A binding site on a protein helix can pose an awkward chemical problem: acidic and basic side chains sit a turn apart, with only a little hydrophobic surface between them. A binder has to find partners for one charge without upsetting its neighbors. The target here is a methyltransferase from Thermococcaceae, possibly just one domain of it, and the binder is a 115-residue nanobody. All complexes are computer models, and every outcome is a prediction drawn from them rather than a measurement.

The target sequence: MKLVEEVKSLCKRLGEDNLVEAIDRFMLLNQGLEKTRGEHFAKAGIYGFLEGILTTLRIRHEDHKIEELLIRVKEAREKEEIFLRKARPPISE

The starting nanobody: EVQLVESGGGLVQTGDSLRLSCAASGSNIGIHTMAWFRQAPGKQRELVARVSISGSTEYADFAKVRFTISRDTAKQTVYLQMSSLRPEDTAVYYCAVNEDLTLYWGQGTQVTVSS

The two are predicted to dock like this:
Amino acid sequence: MKLVEEVKSLCKRLGEDNLVEAIDRFMLLNQGLEKTRGEHFAKAGIYGFLEGILTTLRIRHEDHKIEELLIRVKEAREKEEIFLRKARPPISE
Amino acid sequence: EVQLVESGGGLVQTGDSLRLSCAASGSNIGIHTMAWFRQAPGKQRELVARVSISGSTEYADFAKVRFTISRDTAKQTVYLQMSSLRPEDTAVYYCAVNEDLTLYWGQGTQVTVSS
């Protein structure tokens, strides 16, 4: 997944190896979630996790790629959440 | 192909207002995040403002009070209204669109604020 690799590359460049490892662990966990909750739900989780990683980098570092990647990740997450909302049936209680 | 053309930059004095425009083609800006960045000499490019596909806005701290991002989807144009300009705002201003998880950039427009 292009955004995951770009965020990992940024973490590596900034010396944040523990964050790279955290991303790899999350991706393994998220594979199981895709099977149980579907592709769009799993993608929203990935983008939410990456947003958290980038926010951590923003606190620790000054690098222009952080804000550029945040724009891309936030929009990707928003699009998945819009899809999930449209795929839900209307009120069903 | 996505193309962005910024305009409206120039030389102004401290305290002036200026409106930047960014005309987009090859993309429907109503369904993508649009942003303004700026780059001053010797500095890294920095976010000024963004508007999400839902219309939510976010501003850098230096811009929160003085700048407003907006878009006109009928004209496929995004704007940056700048007020109370200061010499520190001197920079090349870039428009960006996020399409297919890729940022596309305009060529930039120079804003120079004299004291």

Residues are numbered sequentially along each chain, not by an antibody scheme. In the starting model, the nanobody's framework meets target H64, E67, E68 and I71. CDR1 and CDR2 cover the target's helix from I71 to I82, and CDR3 reaches toward its R72 and L3. Each mutant is built on, and compared with, the best design so far: the working design.

T102→S, in CDR3, leaves computed binding about level. The threonine only grazes target K2 and R72, while the serine hydrogen-bonds to K2. That bond brings no evident gain, and T102 stays.

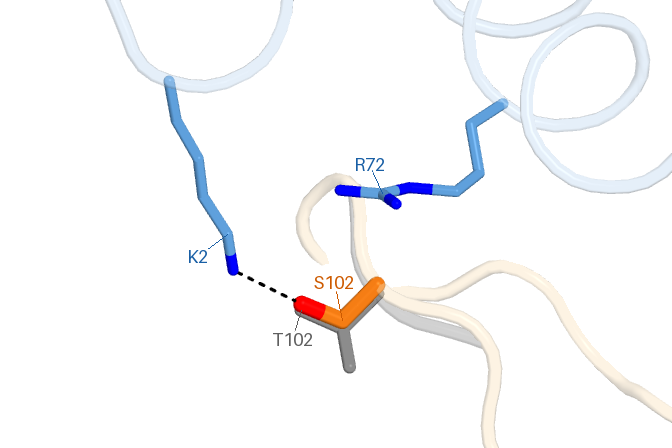
T102→S beside target K2 and R72, with the old side chain gray, the new one orange and target residues blue. The close-ups each come from a single predicted structure, whose polar contacts are dashed; the text counts only contacts that most of the models share.

The CDR2 pair S52→G/I53→Y is predicted to be severely damaging. Originally, S52 brushes target E78 and I53 lies against target E75, E78, K79 and I82. The mutant cannot be placed reliably, so a looser loop, a bulkier ring or both could be responsible.

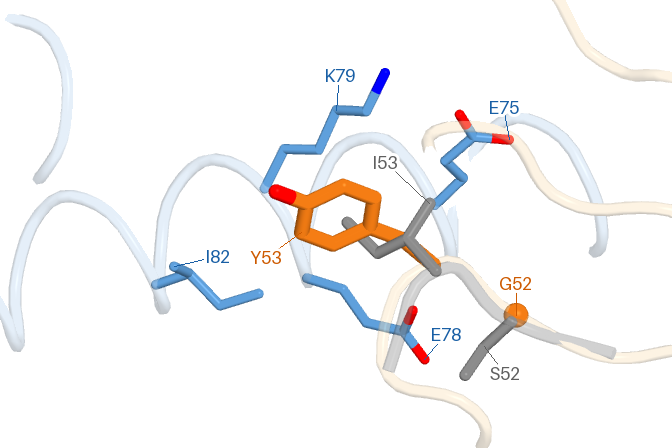
S52→G/I53→Y with target E75, E78, K79 and I82.

L101→Q, in CDR3, ranks better and joins the working design. Both side chains rest against target L3, and the backbone keeps its hydrogen bond to target R72. The contacts don't explain the gain, though a polar residue may be more at home so near an arginine.

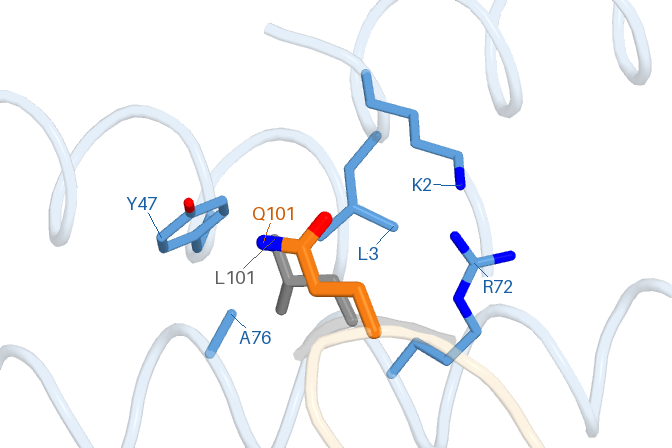
L101→Q among target K2, L3, Y47, R72 and A76.

With T33→R in CDR1, predicted affinity is far lower. The threonine touches target I71 and hydrogen-bonds to target E75 through both backbone and side chain. Arginine could in principle pair with that glutamate, but no dependable complex emerges, perhaps because the space is too tight.

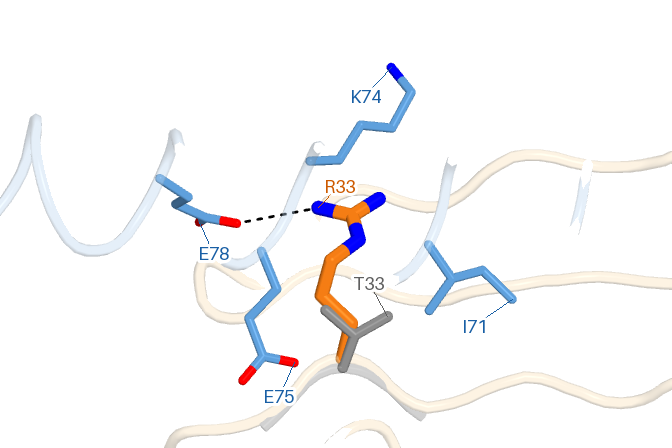
T33→R near target I71, K74, E75 and E78.

E58→Y, at the edge of CDR2, makes the modelled interaction stronger and is carried forward. The glutamate's salt bridges to target R58 and K74 give way to a tyrosine hydrogen bond with target R58. Elsewhere, binder H32 gains a hydrogen bond to target E75, and binder R50 leaves target I71. Exposed salt bridges are often worth little in water, which may make this trade affordable.

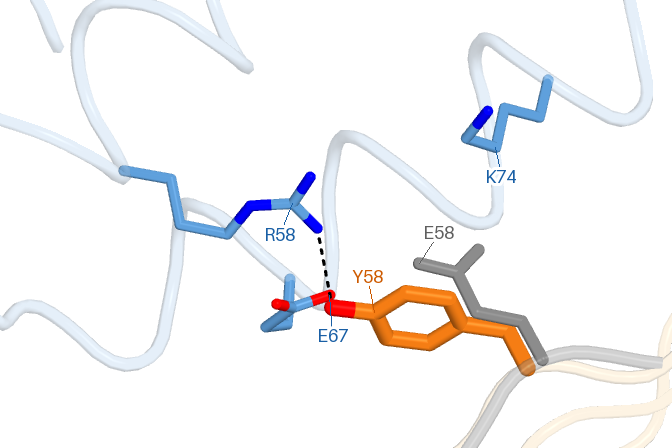
E58→Y facing target R58, E67 and K74.

I53→T/S54→T is predicted to be tolerated, with no real gain, and is not kept. Binder S54 hydrogen-bonds to target E78 through backbone and hydroxyl, whereas T54 hardly reaches it. The new T53 forms its own hydrogen bond to E78 and stays against target E75, so one position may be covering for the other.

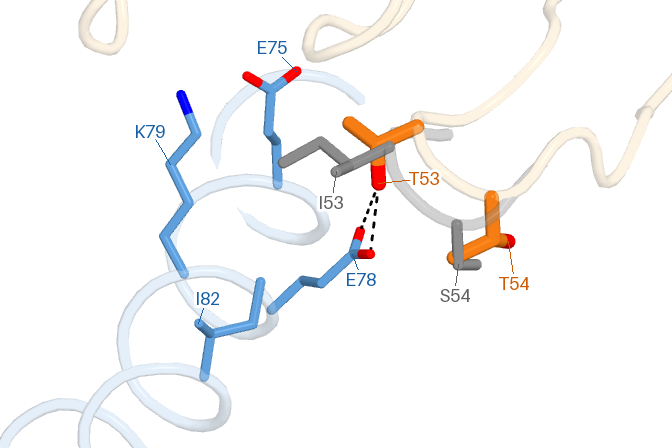
I53→T/S54→T alongside target E75, E78, K79 and I82.

Computed binding goes down sharply with R50→N. This CDR2 arginine looks uncomfortable near target R58 and K74, which share its charge, but it also lies along K74 and forms a salt bridge with target E67. Asparagine only skims target I71, and binder H32 loses its bond to target E75. The arginine's reach and ion pair appear to outweigh the repulsion.

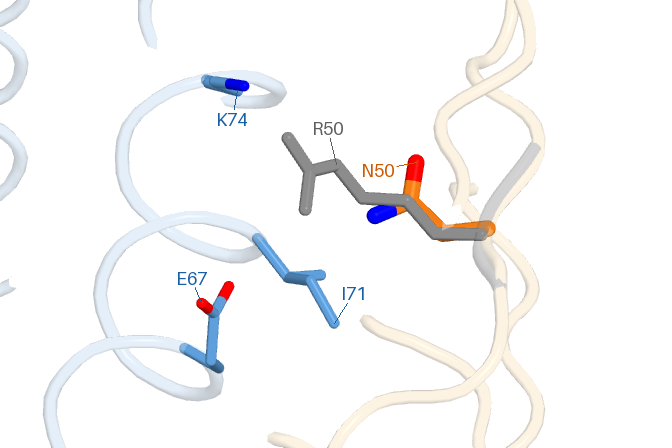
R50→N with target E67, I71 and K74.

The mutant T33→I/I53→R ranks far worse. Isoleucine lacks the hydroxyl that T33 offers target E75, and arginine puts a long, charged chain where I53 meets target E75, E78 and K79. Without a trustworthy model of the complex, the blame can't be divided.

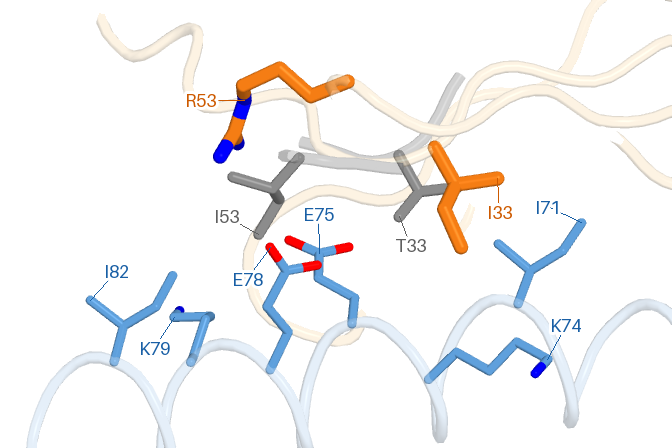
T33→I/I53→R against target I71, K74, E75, E78, K79 and I82.

H32→N, in CDR1, makes little difference to predicted affinity, so the working design stands. The histidine's hydrogen bond to target E75 is replaced by glancing contact with E75 and K79. That bond seems dispensable, perhaps because binder T33 and N98 already serve E75.

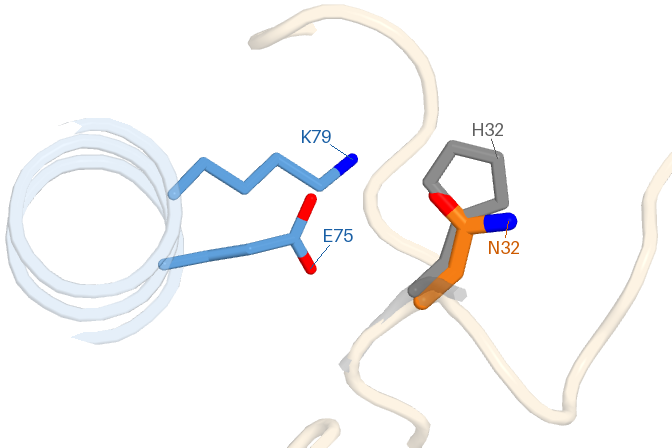
H32→N near target E75 and K79.

After L103→F in CDR3, the modelled interaction gets much weaker. Leucine sits against target E68 and R72, and the ring adds target I71. However, binder F37 loses contact with target E68, and binder Q44 loses its hydrogen bonds to target H64. The extra bulk may lever the framework away.

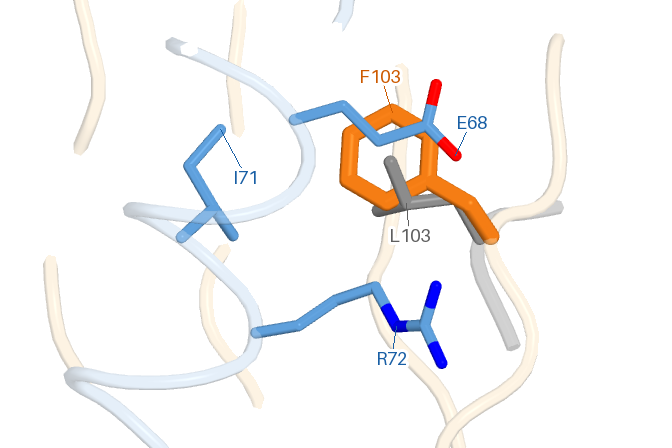
L103→F beside target E68, I71 and R72.

I53→K/Q101→E lowers computed binding by a wide margin. Binder E101 keeps the glutamine's contacts, touches target A76 and hydrogen-bonds to target Y47. K53, though, retains only target E78 of the isoleucine's partners, while binder T33 and S54 lose hydrogen bonds to target E75 and E78, respectively. The losses cluster around the lysine, but neither substitution is tested alone.

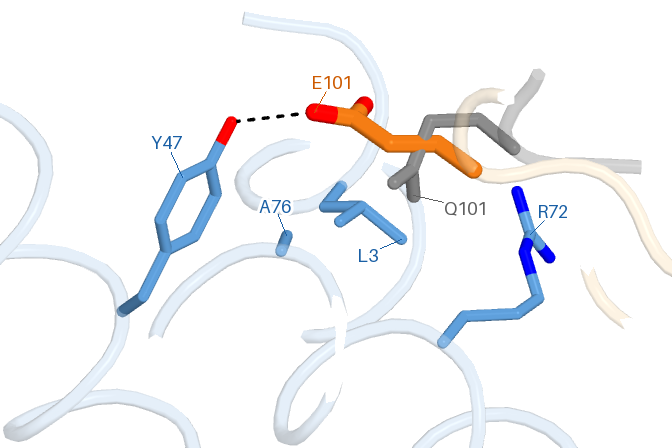
The Q101→E substitution with target L3, Y47, R72 and A76.

S52→K ranks worse. The lysine makes a salt bridge with target E78, which the serine scarcely contacts. In exchange, binder S54 loses its hydrogen bonds to E78 and binder I53 slips off it, so the new ion pair seems to displace a better arrangement.

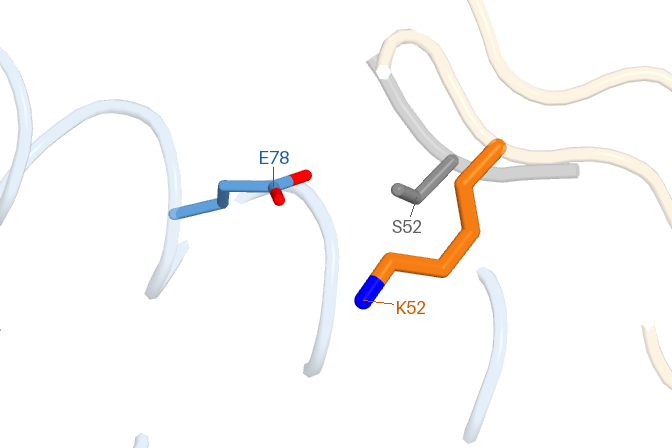
S52→K next to target E78.

Predicted affinity is also lower for S54→G. The backbone still hydrogen-bonds to target E78, but the serine's side-chain bond is gone. The hydroxyl probably contributes, and glycine may also loosen the loop.

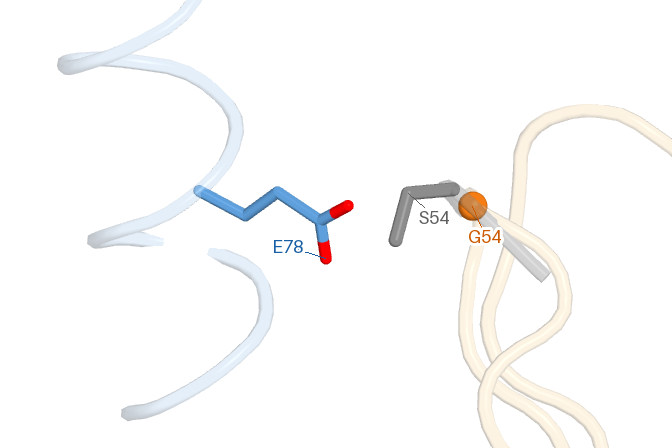
S54→G at target E78.

T33→S ranks about even with the working design and is not adopted. Serine preserves the backbone and side-chain hydrogen bonds to target E75 while giving up contact with target I71. This suggests that the small hydroxyl group matters more than threonine's methyl.

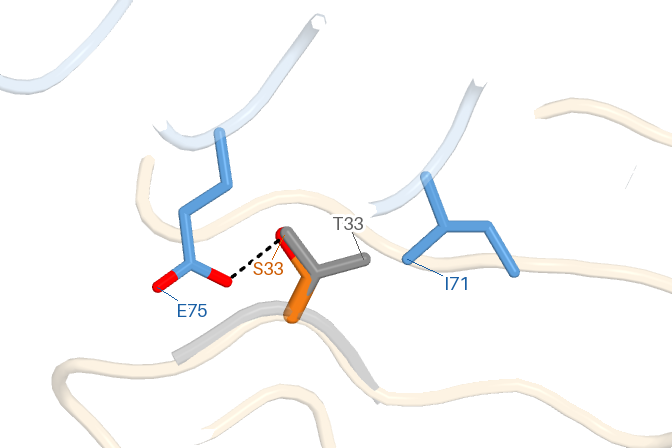
T33→S with target I71 and E75.

For S52→D/I53→F, the modelled interaction is much weaker. The aspartate finds no stable partner, and the phenylalanine leans on target E78 and I82, abandoning the isoleucine's hold on target E75 and K79. Binder S54 again loses its bonds to E78. Either substitution could cause that.

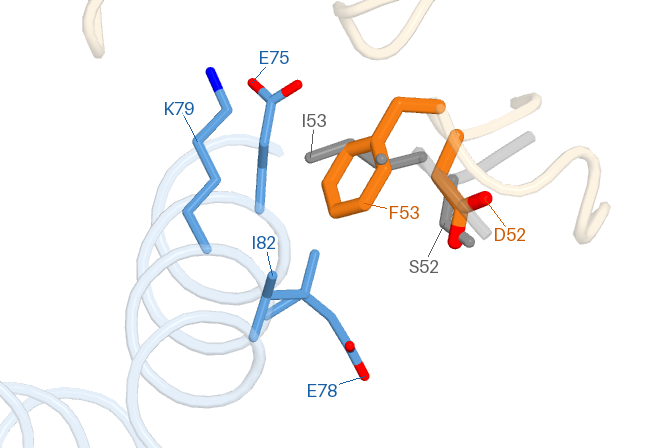
S52→D/I53→F near target E75, E78, K79 and I82.

T33→R, tried again now that the working design carries Y58, is once more predicted to be highly damaging. No credible complex replaces the threonine's contacts with target I71 and E75. As serine is accepted here, size remains a likely problem.

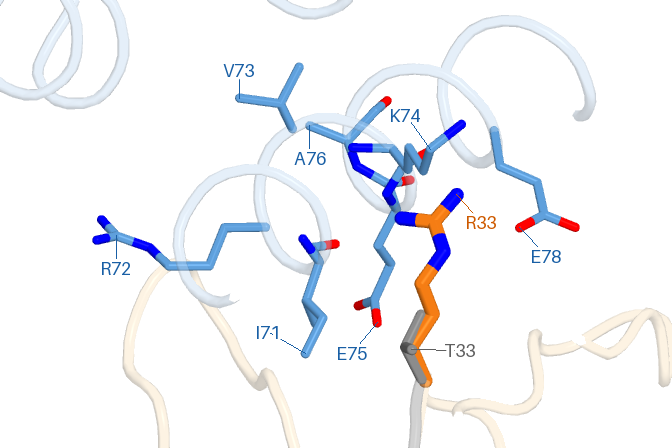
T33→R laid onto the earlier design's pose, with target residues I71 through A76 and E78.

S52→D alone sends computed binding steeply down. It puts a negative charge close to target E78, and binder S54 loses its side-chain hydrogen bond there. Repulsion is a plausible cause, and this substitution could account for the drop seen with I53→F. Since lysine also disturbs S54, position 52 seems best left small and neutral.

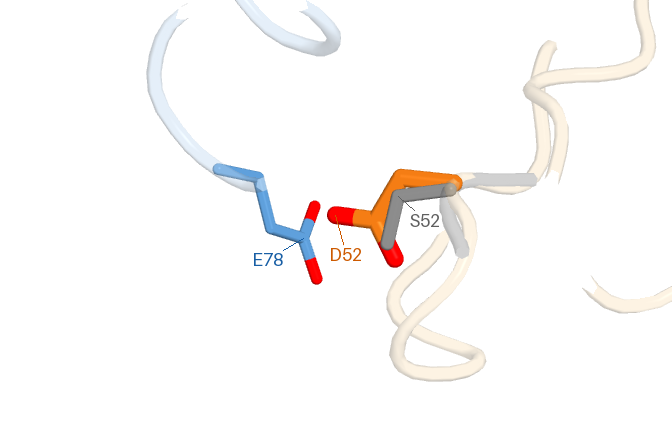
S52→D beside target E78.

H32→N/Q101→D is predicted to be advantageous and becomes the working design. Binder N32 gives up the histidine's hydrogen bond to target E75. Binder D101 keeps the contact with target L3 and the backbone bond to target R72, and adds a salt bridge with R72. Because H32→N alone changes little, the aspartate probably supplies the gain.

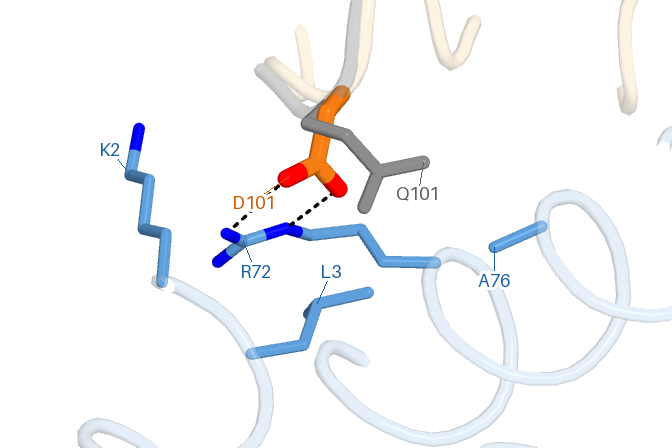
The Q101→D substitution among target K2, L3, R72 and A76.

That design, H32→N/E58→Y/L101→D relative to the start, is the best overall. It ranks far better than the starting nanobody, and its interface is modelled with confidence.

Its sequence: EVQLVESGGGLVQTGDSLRLSCAASGSNIGINTMAWFRQAPGKQRELVARVSISGSTYYADFAKVRFTISRDTAKQTVYLQMSSLRPEDTAVYYCAVNEDDTLYWGQGTQVTVSS

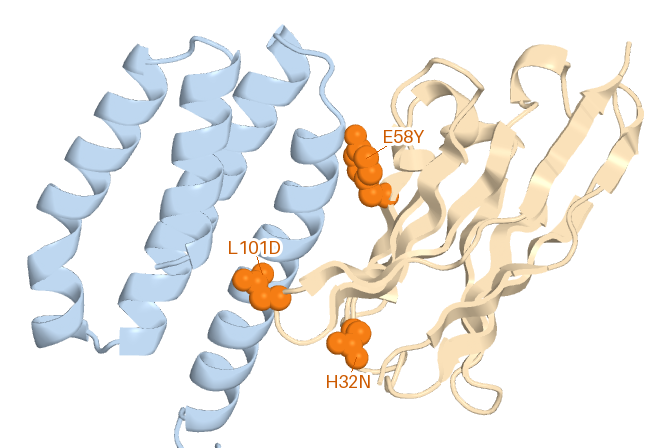
The final complex, with the target pale blue, the binder pale orange and the side chains that differ from the start shown as orange spheres.

The predictions favor a binder that meets this target's glutamates E75 and E78 with small hydrogen-bonding side chains: threonine or serine at binder position 33, and serine at 54, supported by a neutral S52 and a moderately sized residue such as isoleucine at 53. They favor arginine at binder position 50 to reach target E67, tyrosine at 58 facing target R58, aspartate at 101 to pair with target R72, and leucine at 103. Binder F37, Q44, R45, L47, N98 and W105 complete the modelled interface, though none is varied here. Binder positions 32 and 102 look more forgiving.

The things to avoid are arginine at 33, either charge at 52, glycine at 54, a short replacement for R50 and phenylalanine at 103. Large or basic residues at 53 are suspect too, although they appear only in double mutants. On this surface, a new contact is predicted to be a poor bargain when it pulls the neighboring side chains off their partners.